# Mutating a minibinder against a Paenibacillus DUF4304 protein

The site on this target, a DUF4304 domain-containing protein from Paenibacillus, posed a mixed chemical problem. Its strands were rich in serine and asparagine, while nearby loops and helices placed aromatic and aliphatic side chains beside acidic ones. A binder for such a surface has to cover nonpolar groups while compensating the polar groups it takes out of water.

All structures and outcomes here were computed rather than measured, so read every effect on binding as a prediction.

Target sequence: MADHQTSKDIFRECCSRIAAACEPCGFKYYKSRRSMVKHVDPFTAEVRFSSNAFNVAGSHLEFNVNCQIMNTQSGKVYWAISLSSFRNKGKVWNLAKETSREKELAEIITLIRDKVVPLVDKYGANLDEVLEQAILTGWFLPQSNPMEFYVLDVLDLVVDFGSPVQVTECAHRYIRHLSEEMQNTFRKDYEAYQRDEQAASTIAFRKLIPLMEERSISLPQ

Starting minibinder, 64 residues: MKIKFIEVTIEVPSKDMPKVIFLLEVLKEELKEGDGKLLSFVPEKKPNGDYDIRVSILEEEKEE

Predicted starting complex, target first:
Amino acid sequence: MADHQTSKDIFRECCSRIAAACEPCGFKYYKSRRSMVKHVDPFTAEVRFSSNAFNVAGSHLEFNVNCQIMNTQSGKVYWAISLSSFRNKGKVWNLAKETSREKELAEIITLIRDKVVPLVDKYGANLDEVLEQAILTGWFLPQSNPMEFYVLDVLDLVVDFGSPVQVTECAHRYIRHLSEEMQNTFRKDYEAYQRDEQAASTIAFRKLIPLMEERSISLPQ
Amino acid sequence: MKIKFIEVTIEVPSKDMPKVIFLLEVLKEELKEGDGKLLSFVPEKKPNGDYDIRVSILEEEKEE
Repeated sequence: MADHQTSKDIFRECCSRIAAACEPCGFKYYKSRRSMVKHVDPFTAEVRFSSNAFNVAGSHLEFNVNCQIMNTQSGKVYWAISLSSFRNKGKVWNLAKETSREKELAEIITLIRDKVVPLVDKYGANLDEVLEQAILTGWFLPQSNPMEFYVLDVLDLVVDFGSPVQVTECAHRYIRHLSEEMQNTFRKDYEAYQRDEQAASTIAFRKLIPLMEERSISLPQ
Repeated sequence: MKIKFIEVTIEVPSKDMPKVIFLLEVLKEELKEGDGKLLSFVPEKKPNGDYDIRVSILEEEKEE
């Protein structure tokens, strides 16, 4: 019985329990991959469970939950976050102790149901609104206030599902939200690329600049 | 099922957010290309206008 449970046995049981509780939300569990998958076409949401190789039964069982949404056909990942990001304290779950395990499992299940599922369902239910909001805010999670930043990952979503005008707007908003120093670097790298296809100084710009040339997108005014 | 986990919270003044987010994005791409590690971050704007950014780094897919 439980007297001889290894950390691997505890981990597997916890995964199965979370997956069972989330099945009514549309997740199908793949035991060999330790992941739950929900199809919200054209997207696939995946919630993957993982742990630390150095866990010790009864004392330490680090439990990680990674949530991502991807294009079903291409496998392209649009965003990925650790579920612990929604915790008040942000600590990784430790499921080694029976005394706290039930409470921590309930918290994980609640966060998946209340934070992840509504977000994923909206991608399938109202993609136009998702795109419009992502372009406007530069972020893929709902937010109540304007932010002083714009993430490049939003462009990946907009490229696949947006109009050419939306792609242009997204690219321009991203560039305008860079610091003044980085806007100057971007402009320099863009011009160097156009002149002799010289790769940009940073990986982020190496992705954006060829896309802009391919789509005939000029620098923002 | 082997993964190393690093999680930190950093406090960032509003004026520094564009630079910090850019650096996090660069780090994210380099970790993915170099080591197959997954970096994610979630900024949260505080009432005073500054940010807390929760940064997580996980190793991508290891089997025991």

A script chose the mutations, and each round was compared with the parent, meaning the best design up to that point.

## Round 1: F22A

F22A weakened predicted binding, so the parent stayed. Binder Phe22, on the helix, had rested against target Leu178, Met182, Ala204 and Phe205. The mutant could not be placed reliably on the target, but the likely explanation was that a methyl group could not cover the nonpolar surface that the ring had buried.

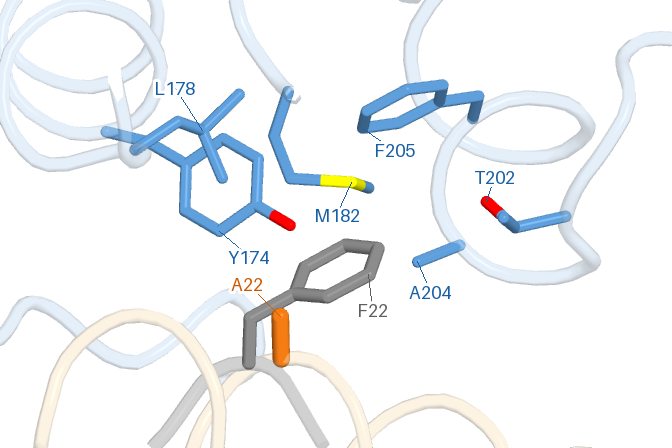
F22A is shown near target Leu178, Met182, Ala204 and Phe205, with the old side chain gray, the new one orange and target residues blue. Only one of the repeated predictions is pictured each time, with dashes for its possible hydrogen bonds; some don't hold up in repeat predictions, and the text doesn't count them.

## Round 2: E25K and E33D

With E25K and E33D, binding was likely to be far poorer, and both were dropped. In the binder helix, Glu25 had contacted target Val151 and Leu152 and hydrogen bonded to the Leu152 backbone, whereas binder Glu33 only grazed target Ile203.

Lysine might look attractive beside target Asp153, but its side chain cannot accept a hydrogen bond as glutamate does. That may explain the loss, although no dependable complex emerged and the mutations were not separated.

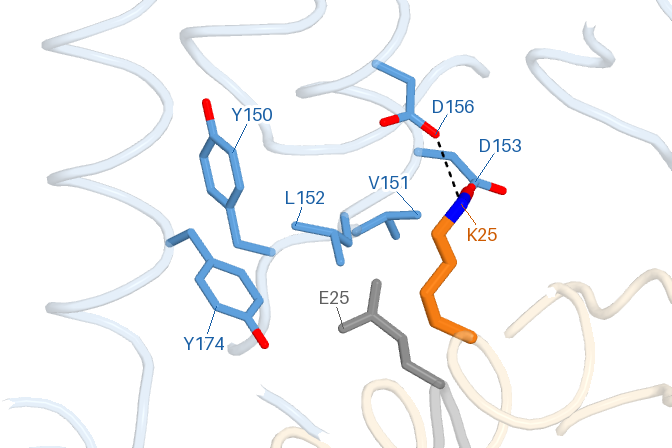
E25K is shown with target Val151, Leu152 and Asp153.

## Round 3: E7G and E61P

E7G with E61P was flagged as probably neutral for predicted affinity, and the parent was retained. Glycine removed the hydrogen bond from binder Glu7, on the first strand, to target Ser84. Binder loop position 61 brushed target Arg48 with either residue. Elsewhere, binder Glu29 gained a salt bridge to target Lys207 and binder Glu33 settled against target Ile203, perhaps offsetting the loss.

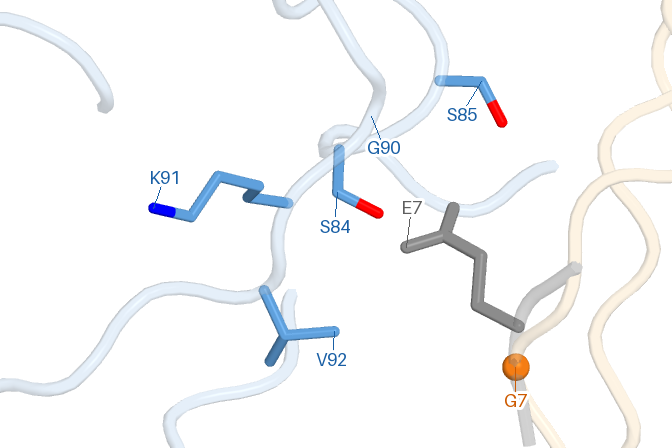
E7G is shown with target Ser84, Ser85 and Val92.

## Round 4: K45M

With K45M, recognition of the target was expected to continue much as before, so lysine stayed. Binder Lys45, on the second strand, had formed a salt bridge with target Glu148 and a hydrogen bond to the target Pro146 backbone. Methionine only skimmed target Asn145 and Pro146, and binder Tyr51 lost a hydrogen bond to target Glu148. These polar contacts apparently offered little net benefit, as often happens when water competes for them.

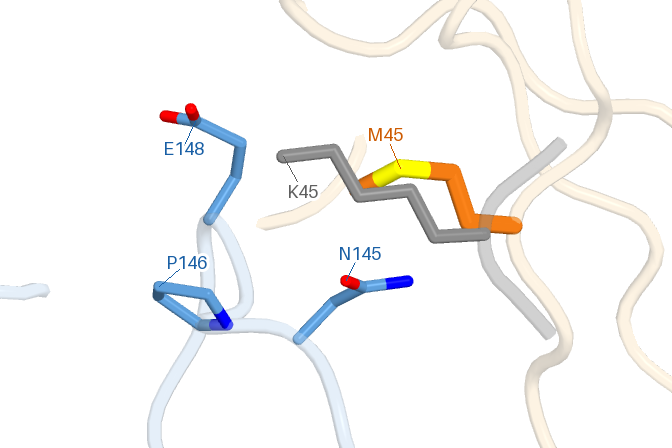
K45M is shown with target Asn145, Pro146 and Glu148.

## Round 5: F41Y and P43L

F41Y with P43L weakened modelled binding and was discarded. On the binder's second strand, Phe41 had lain against target Trp139 and Val151, and binder Pro43 against target Trp139 and Phe149. Tyrosine may have brought a hydroxyl into nonpolar surroundings, or leucine may have fitted less neatly than the compact proline ring. The mutant's placement was uncertain, and neither change could be blamed individually.

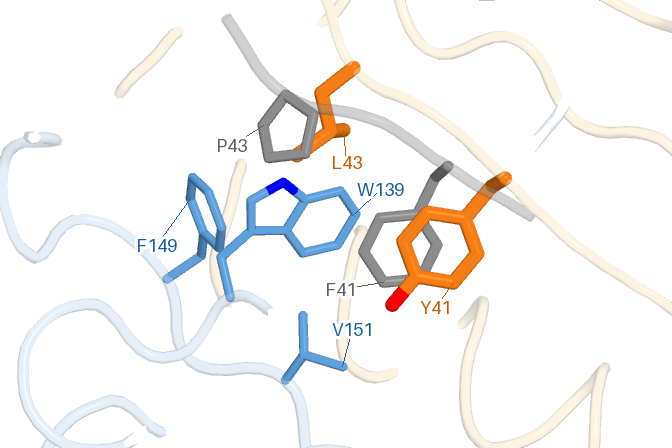
F41Y and P43L are shown with target Trp139, Phe149 and Val151.

## Round 6: M1H

With M1H, binding was likely to be better, and this design became the parent. Met1, at the binder's N terminus, had hardly reached target Asn52, whereas histidine lay against target Ala53 and Phe54. Its flat ring plausibly suited that loop better than a flexible methionine.

Contacts farther away may also have helped. Binder Phe5 reached target Phe63, binder Glu7 hydrogen bonded to target Asn64, and binder Val26 met target Ile203.

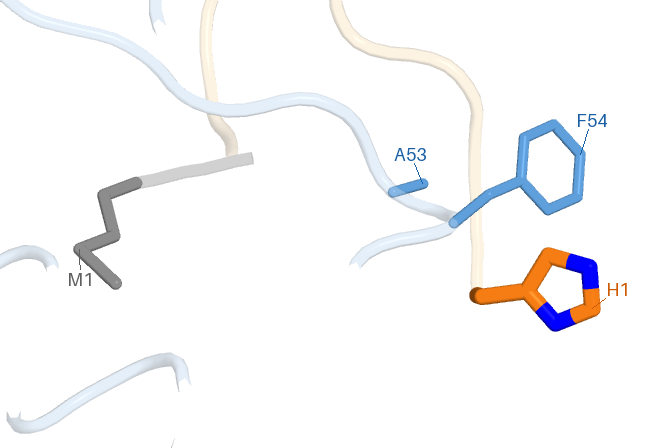
M1H is shown with target Ala53 and Phe54, with the old binder superimposed on the new pose.

## Round 7: I3S and E30D

I3S with E30D registered as a predicted affinity gain, and both were carried forward. Binder Ile3, in the N-terminal loop, had leaned on target Phe54, while serine only grazed it and target Asn52. On the binder helix, Glu30 had contacted target Ile203, while aspartate found no lasting partner.

Binder Glu61 gained a salt bridge to target Arg34, but binder Val26 lost its hold on target Ile203. These changes, mostly losses, did not readily explain the improvement.

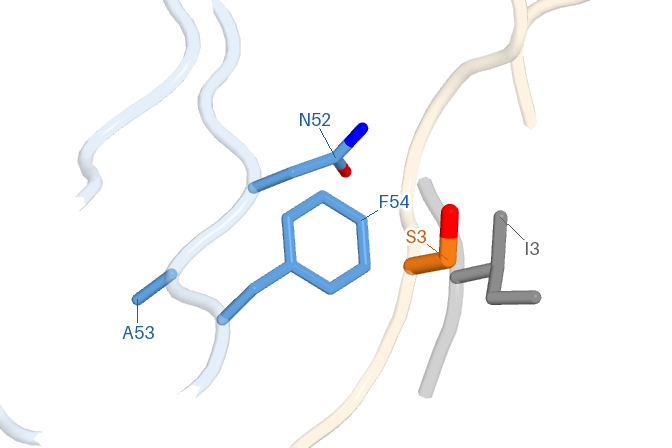
I3S is shown with target Asn52, Ala53 and Phe54.

## Round 8: F41M

With F41M, recognition was expected to deteriorate sharply, so phenylalanine stayed. Binder Phe41 had covered target Trp139 and Val151, but methionine kept only a glancing contact with the tryptophan. Hydrophobicity alone was apparently insufficient, and the ring's broad, rigid shape probably mattered.

Binder Phe5 also lost contacts with target Asn52 and Phe63, as did binder Glu7 with target Asn64. New contacts from binder Leu38 and Glu60 to target Ala80 and Arg48, respectively, did not compensate.

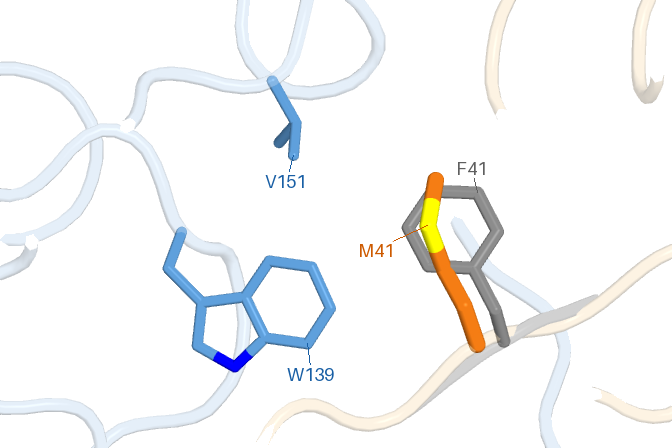
F41M is shown with target Trp139 and Val151.

## Round 9: L39M

L39M weakened predicted binding and was not kept. Neither residue at this position on the binder's second strand made a persistent target contact, so any effect was presumably indirect. Binder Ser3 gained backbone hydrogen bonds to target Ser51 and Ala53, while binder Ser40, Leu58 and Glu61 lost their respective contacts with target Ala80, Asn66 and Arg34. The binder may have sat differently, but the cause remained unclear.

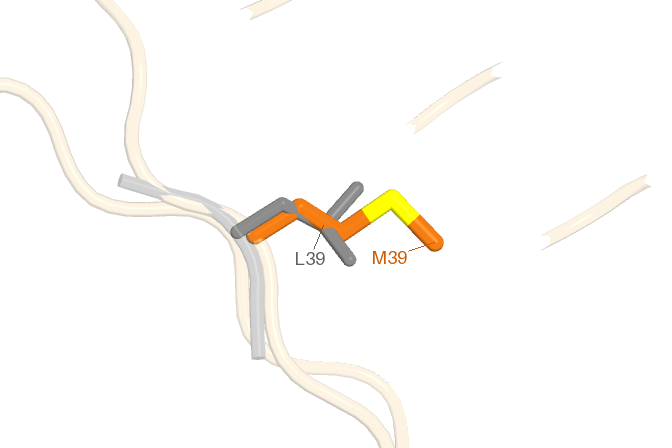
L39M is shown with no target residue near enough to be drawn.

## Round 10: S56L

With S56L, binding was likely to be poorer, and the parent stood. Binder Ser56, on the third strand, had lightly touched target Asn64 and Ser82, and leucine pressed against both. Covering these polar groups without offering a hydrogen bond may have cost more than the packing returned. Binder Glu29 also lost contact with target Ile203, and binder Glu61 lost its salt bridge to target Arg34.

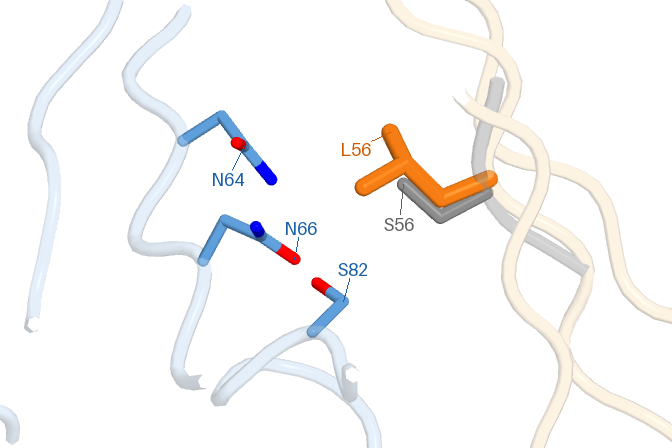
S56L is shown with target Asn64, Asn66 and Ser82.

## Round 11: V42P

V42P was flagged for a large predicted affinity loss and was rejected. Binder Val42, on the second strand, had nestled against target Ile81, Ser85 and Trp139. No trustworthy arrangement was found for the mutant. Proline lacks a backbone NH and fits poorly within most strands, so it may have disturbed neighbouring binder Phe41 and Pro43 as well as valine's own contacts.

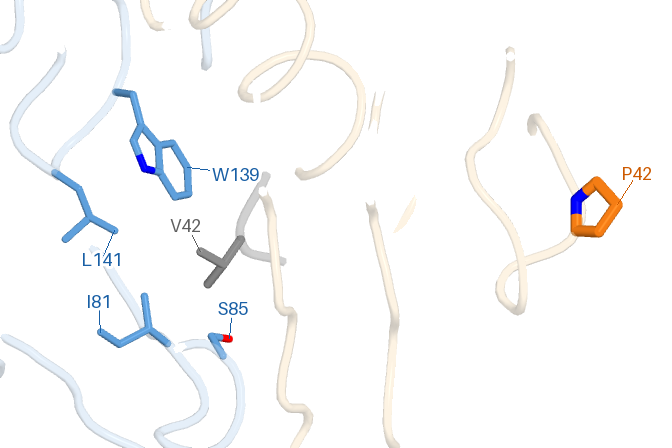
V42P is shown with target Ile81, Ser85 and Trp139, with the variant overlaid on the parent's pose.

## Round 12: K45N

With K45N, recognition was predicted to deteriorate severely, and the parent was unchanged. Binder Lys45 had paired with target Glu148, while the mutant had no well-defined binding mode. Losing the salt bridge was an inadequate explanation, because K45M had removed it at little cost in an earlier parent. Asparagine's lower preference for strands, or the changed background, might account for the difference.

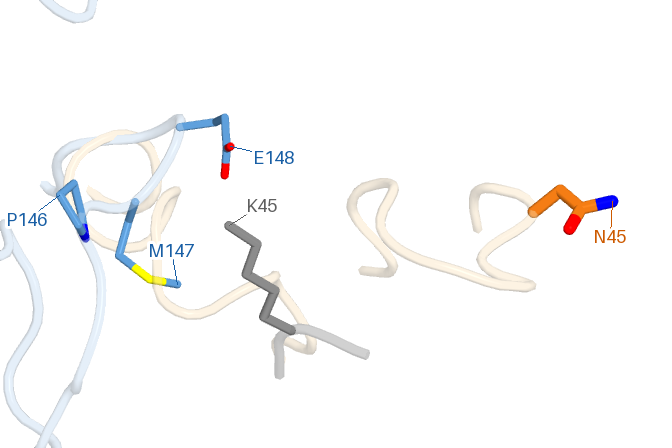
K45N is shown with target Pro146, Met147 and Glu148, with the variant overlaid on the parent's pose.

## Round 13: P18K and V26E

P18K with V26E improved predicted binding, and both helix mutations entered the parent. Binder Pro18 had simply rested on target Glu148. Lysine hydrogen bonded to the backbones of target Glu148 and His177 and lay along target Ser179. Binder Val26 had scarcely touched target Ala204, whereas glutamate packed against target Thr202 and Ile203 and hydrogen bonded to the backbones of target Ile203 and Ala204.

Binder Glu25 also gained a hydrogen bond to the target Asp153 backbone, although binder Glu61 lost its salt bridge. The longer side chains plausibly satisfied available backbone groups, with lysine donating to carbonyls and glutamate accepting from NH groups. Neither mutation was tested alone, so the credit belonged to the pair.

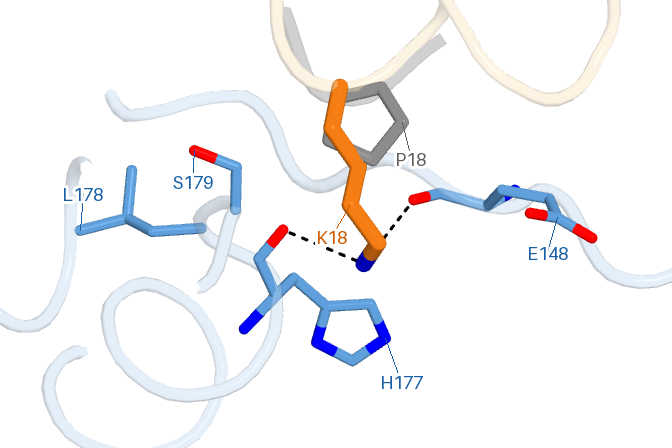
P18K is shown with target Glu148, His177, Leu178 and Ser179.

## Round 14: V42P and L58H

With V42P and L58H, binding was likely to be much poorer, and neither was kept. Binder Val42 had still contacted target Ile81, Ser85 and Trp139, while binder Leu58, on the third strand, met target Asn66. The mutant could not be positioned with confidence. Proline alone had been very damaging earlier and could account for this result, leaving histidine's effect unknown.

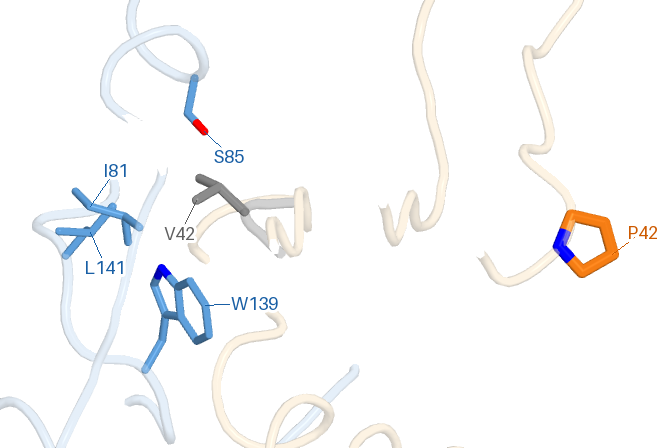
V42P is shown with target Ile81, Ser85, Trp139 and Leu141, with the variant superimposed on the parent's pose.

## Round 15: F41M and V42P

F41M with V42P registered as a large loss of computed affinity and was discarded. Binder Phe41 and Val42 had both contacted target Trp139, and between them also covered target Val151, Ile81 and Ser85. The new contacts could not be established. Each mutation had been costly alone, and nothing suggested that one rescued the other.

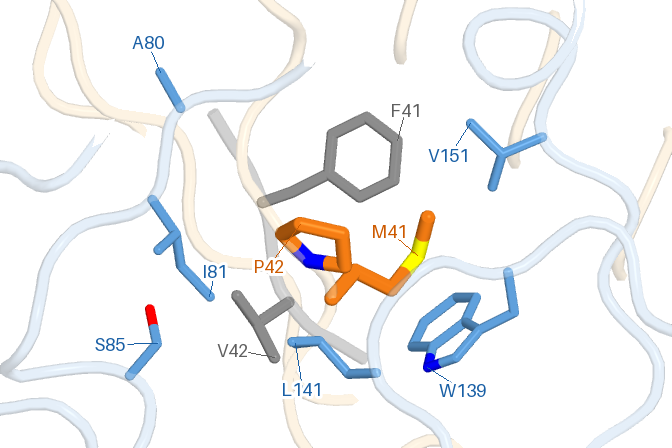
F41M and V42P are shown with target Ile81, Ser85, Trp139 and Val151.

## Round 16: F5Q and L39M

With F5Q and L39M, recognition was expected to deteriorate, so the parent remained. Binder Phe5, on the first strand, had spread across target Ser50, Ser51, Asn52, Glu62, Phe63, Asn64 and Val92, with a backbone hydrogen bond to Asn52. Glutamine retained packing only on target Asn64 and added a hydrogen bond to target Asn66. Binder position 39 stayed out of steady contact.

Binder Glu7, Val42 and Arg54 also lost their respective links to target Asn64, Trp139 and Ser84. Losing the ring's broad coverage was a plausible cause, but L39M had been unfavorable alone and might have contributed.

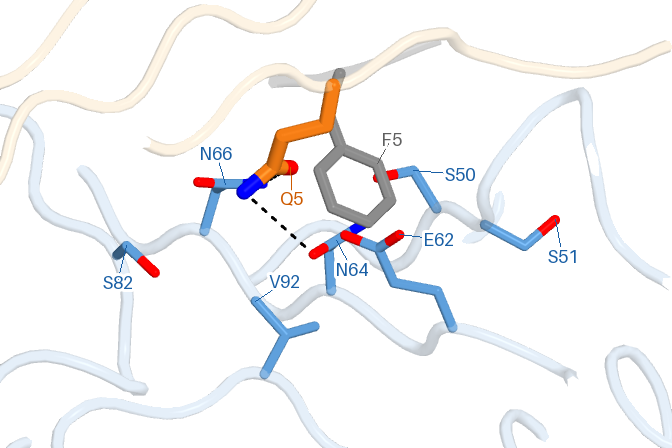
F5Q is shown with target Ser50, Ser51, Asn64, Asn66 and Val92.

## Round 17: L39M and S56A

L39M with S56A had essentially no effect on predicted binding and was not adopted. Binder Met39 again found no steady partner. Binder Ser56 had brushed target Asn64 and Ser82, and alanine brushed only the latter, while binder His1 gained contact with target Phe54.

Compared with S56L, this suggested that a small residue was easier to accommodate. Whether alanine offset L39M or the newer parent simply tolerated it was unresolved.

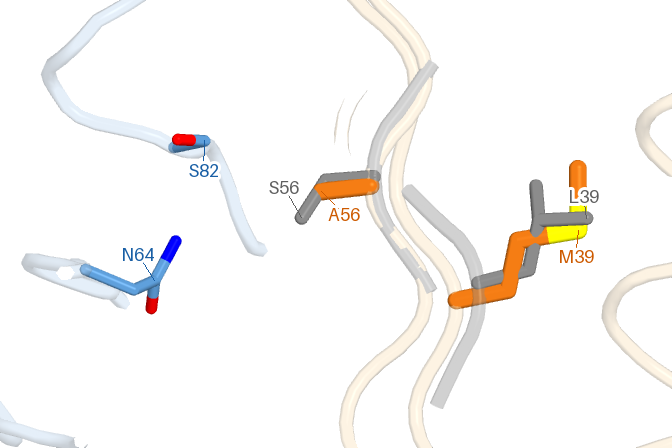
S56A and L39M are shown with target Asn64 and Ser82.

## Round 18: R54H

With R54H, binding was likely to be comparable, and arginine stayed. Binder Arg54, on the third strand, had hydrogen bonded to target Ser84 and lain against target Ser85 and Gly90. Histidine preserved those contacts, which probably explained the tolerance, but lost a hydrogen bond to the Gly90 backbone. Binder Thr9 gained one to the target Lys89 backbone, and binder Tyr51 met target Glu148.

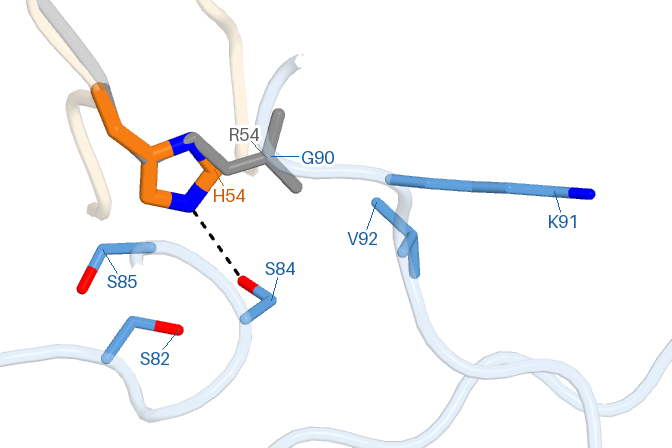
R54H is shown with target Ser84, Ser85 and Gly90.

## The best design and what the target wants

The best design came from round 13 and carried M1H, I3S, P18K, V26E and E30D. It was predicted to bind far better than the start, and its interface was modelled with confidence.

Final sequence: HKSKFIEVTIEVPSKDMKKVIFLLEELKEDLKEGDGKLLSFVPEKKPNGDYDIRVSILEEEKEE

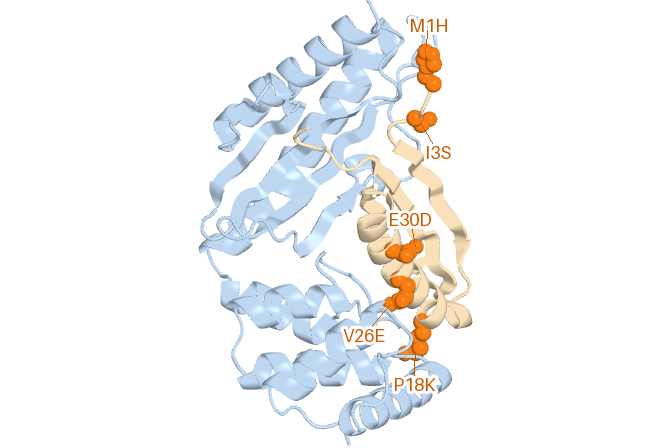
The whole final complex is shown with the target pale blue, the binder pale orange and side chains that differ from the start as orange spheres.

The predictions favored a well-shaped nonpolar core. That meant binder Phe22 against target Leu178, Met182 and Phe205, and binder Phe41, Val42 and Pro43 around target Trp139. Single mutations supported Phe22, Phe41 and Val42, while the evidence for Pro43, and for binder Phe5 across the target's strands, came from pairs.

Around that core, they favored binder His1 near target Ala53 and Phe54, and long polar side chains able to reach the target backbone. These were a donor at binder Lys18 and acceptors at binder Glu25 and Glu26, all judged from paired mutations. Binder Ser3 and Asp30 helped together for unclear reasons, and position 54 accepted arginine or histidine.

The binder changes they disfavored were shrinking Phe22, replacing Phe41 with a flexible chain, and placing proline at 42, asparagine at 45 or leucine at 56. Charge reversal at 25 was probably harmful too, and methionine at 39 deserved caution even though it made no steady contact with the target.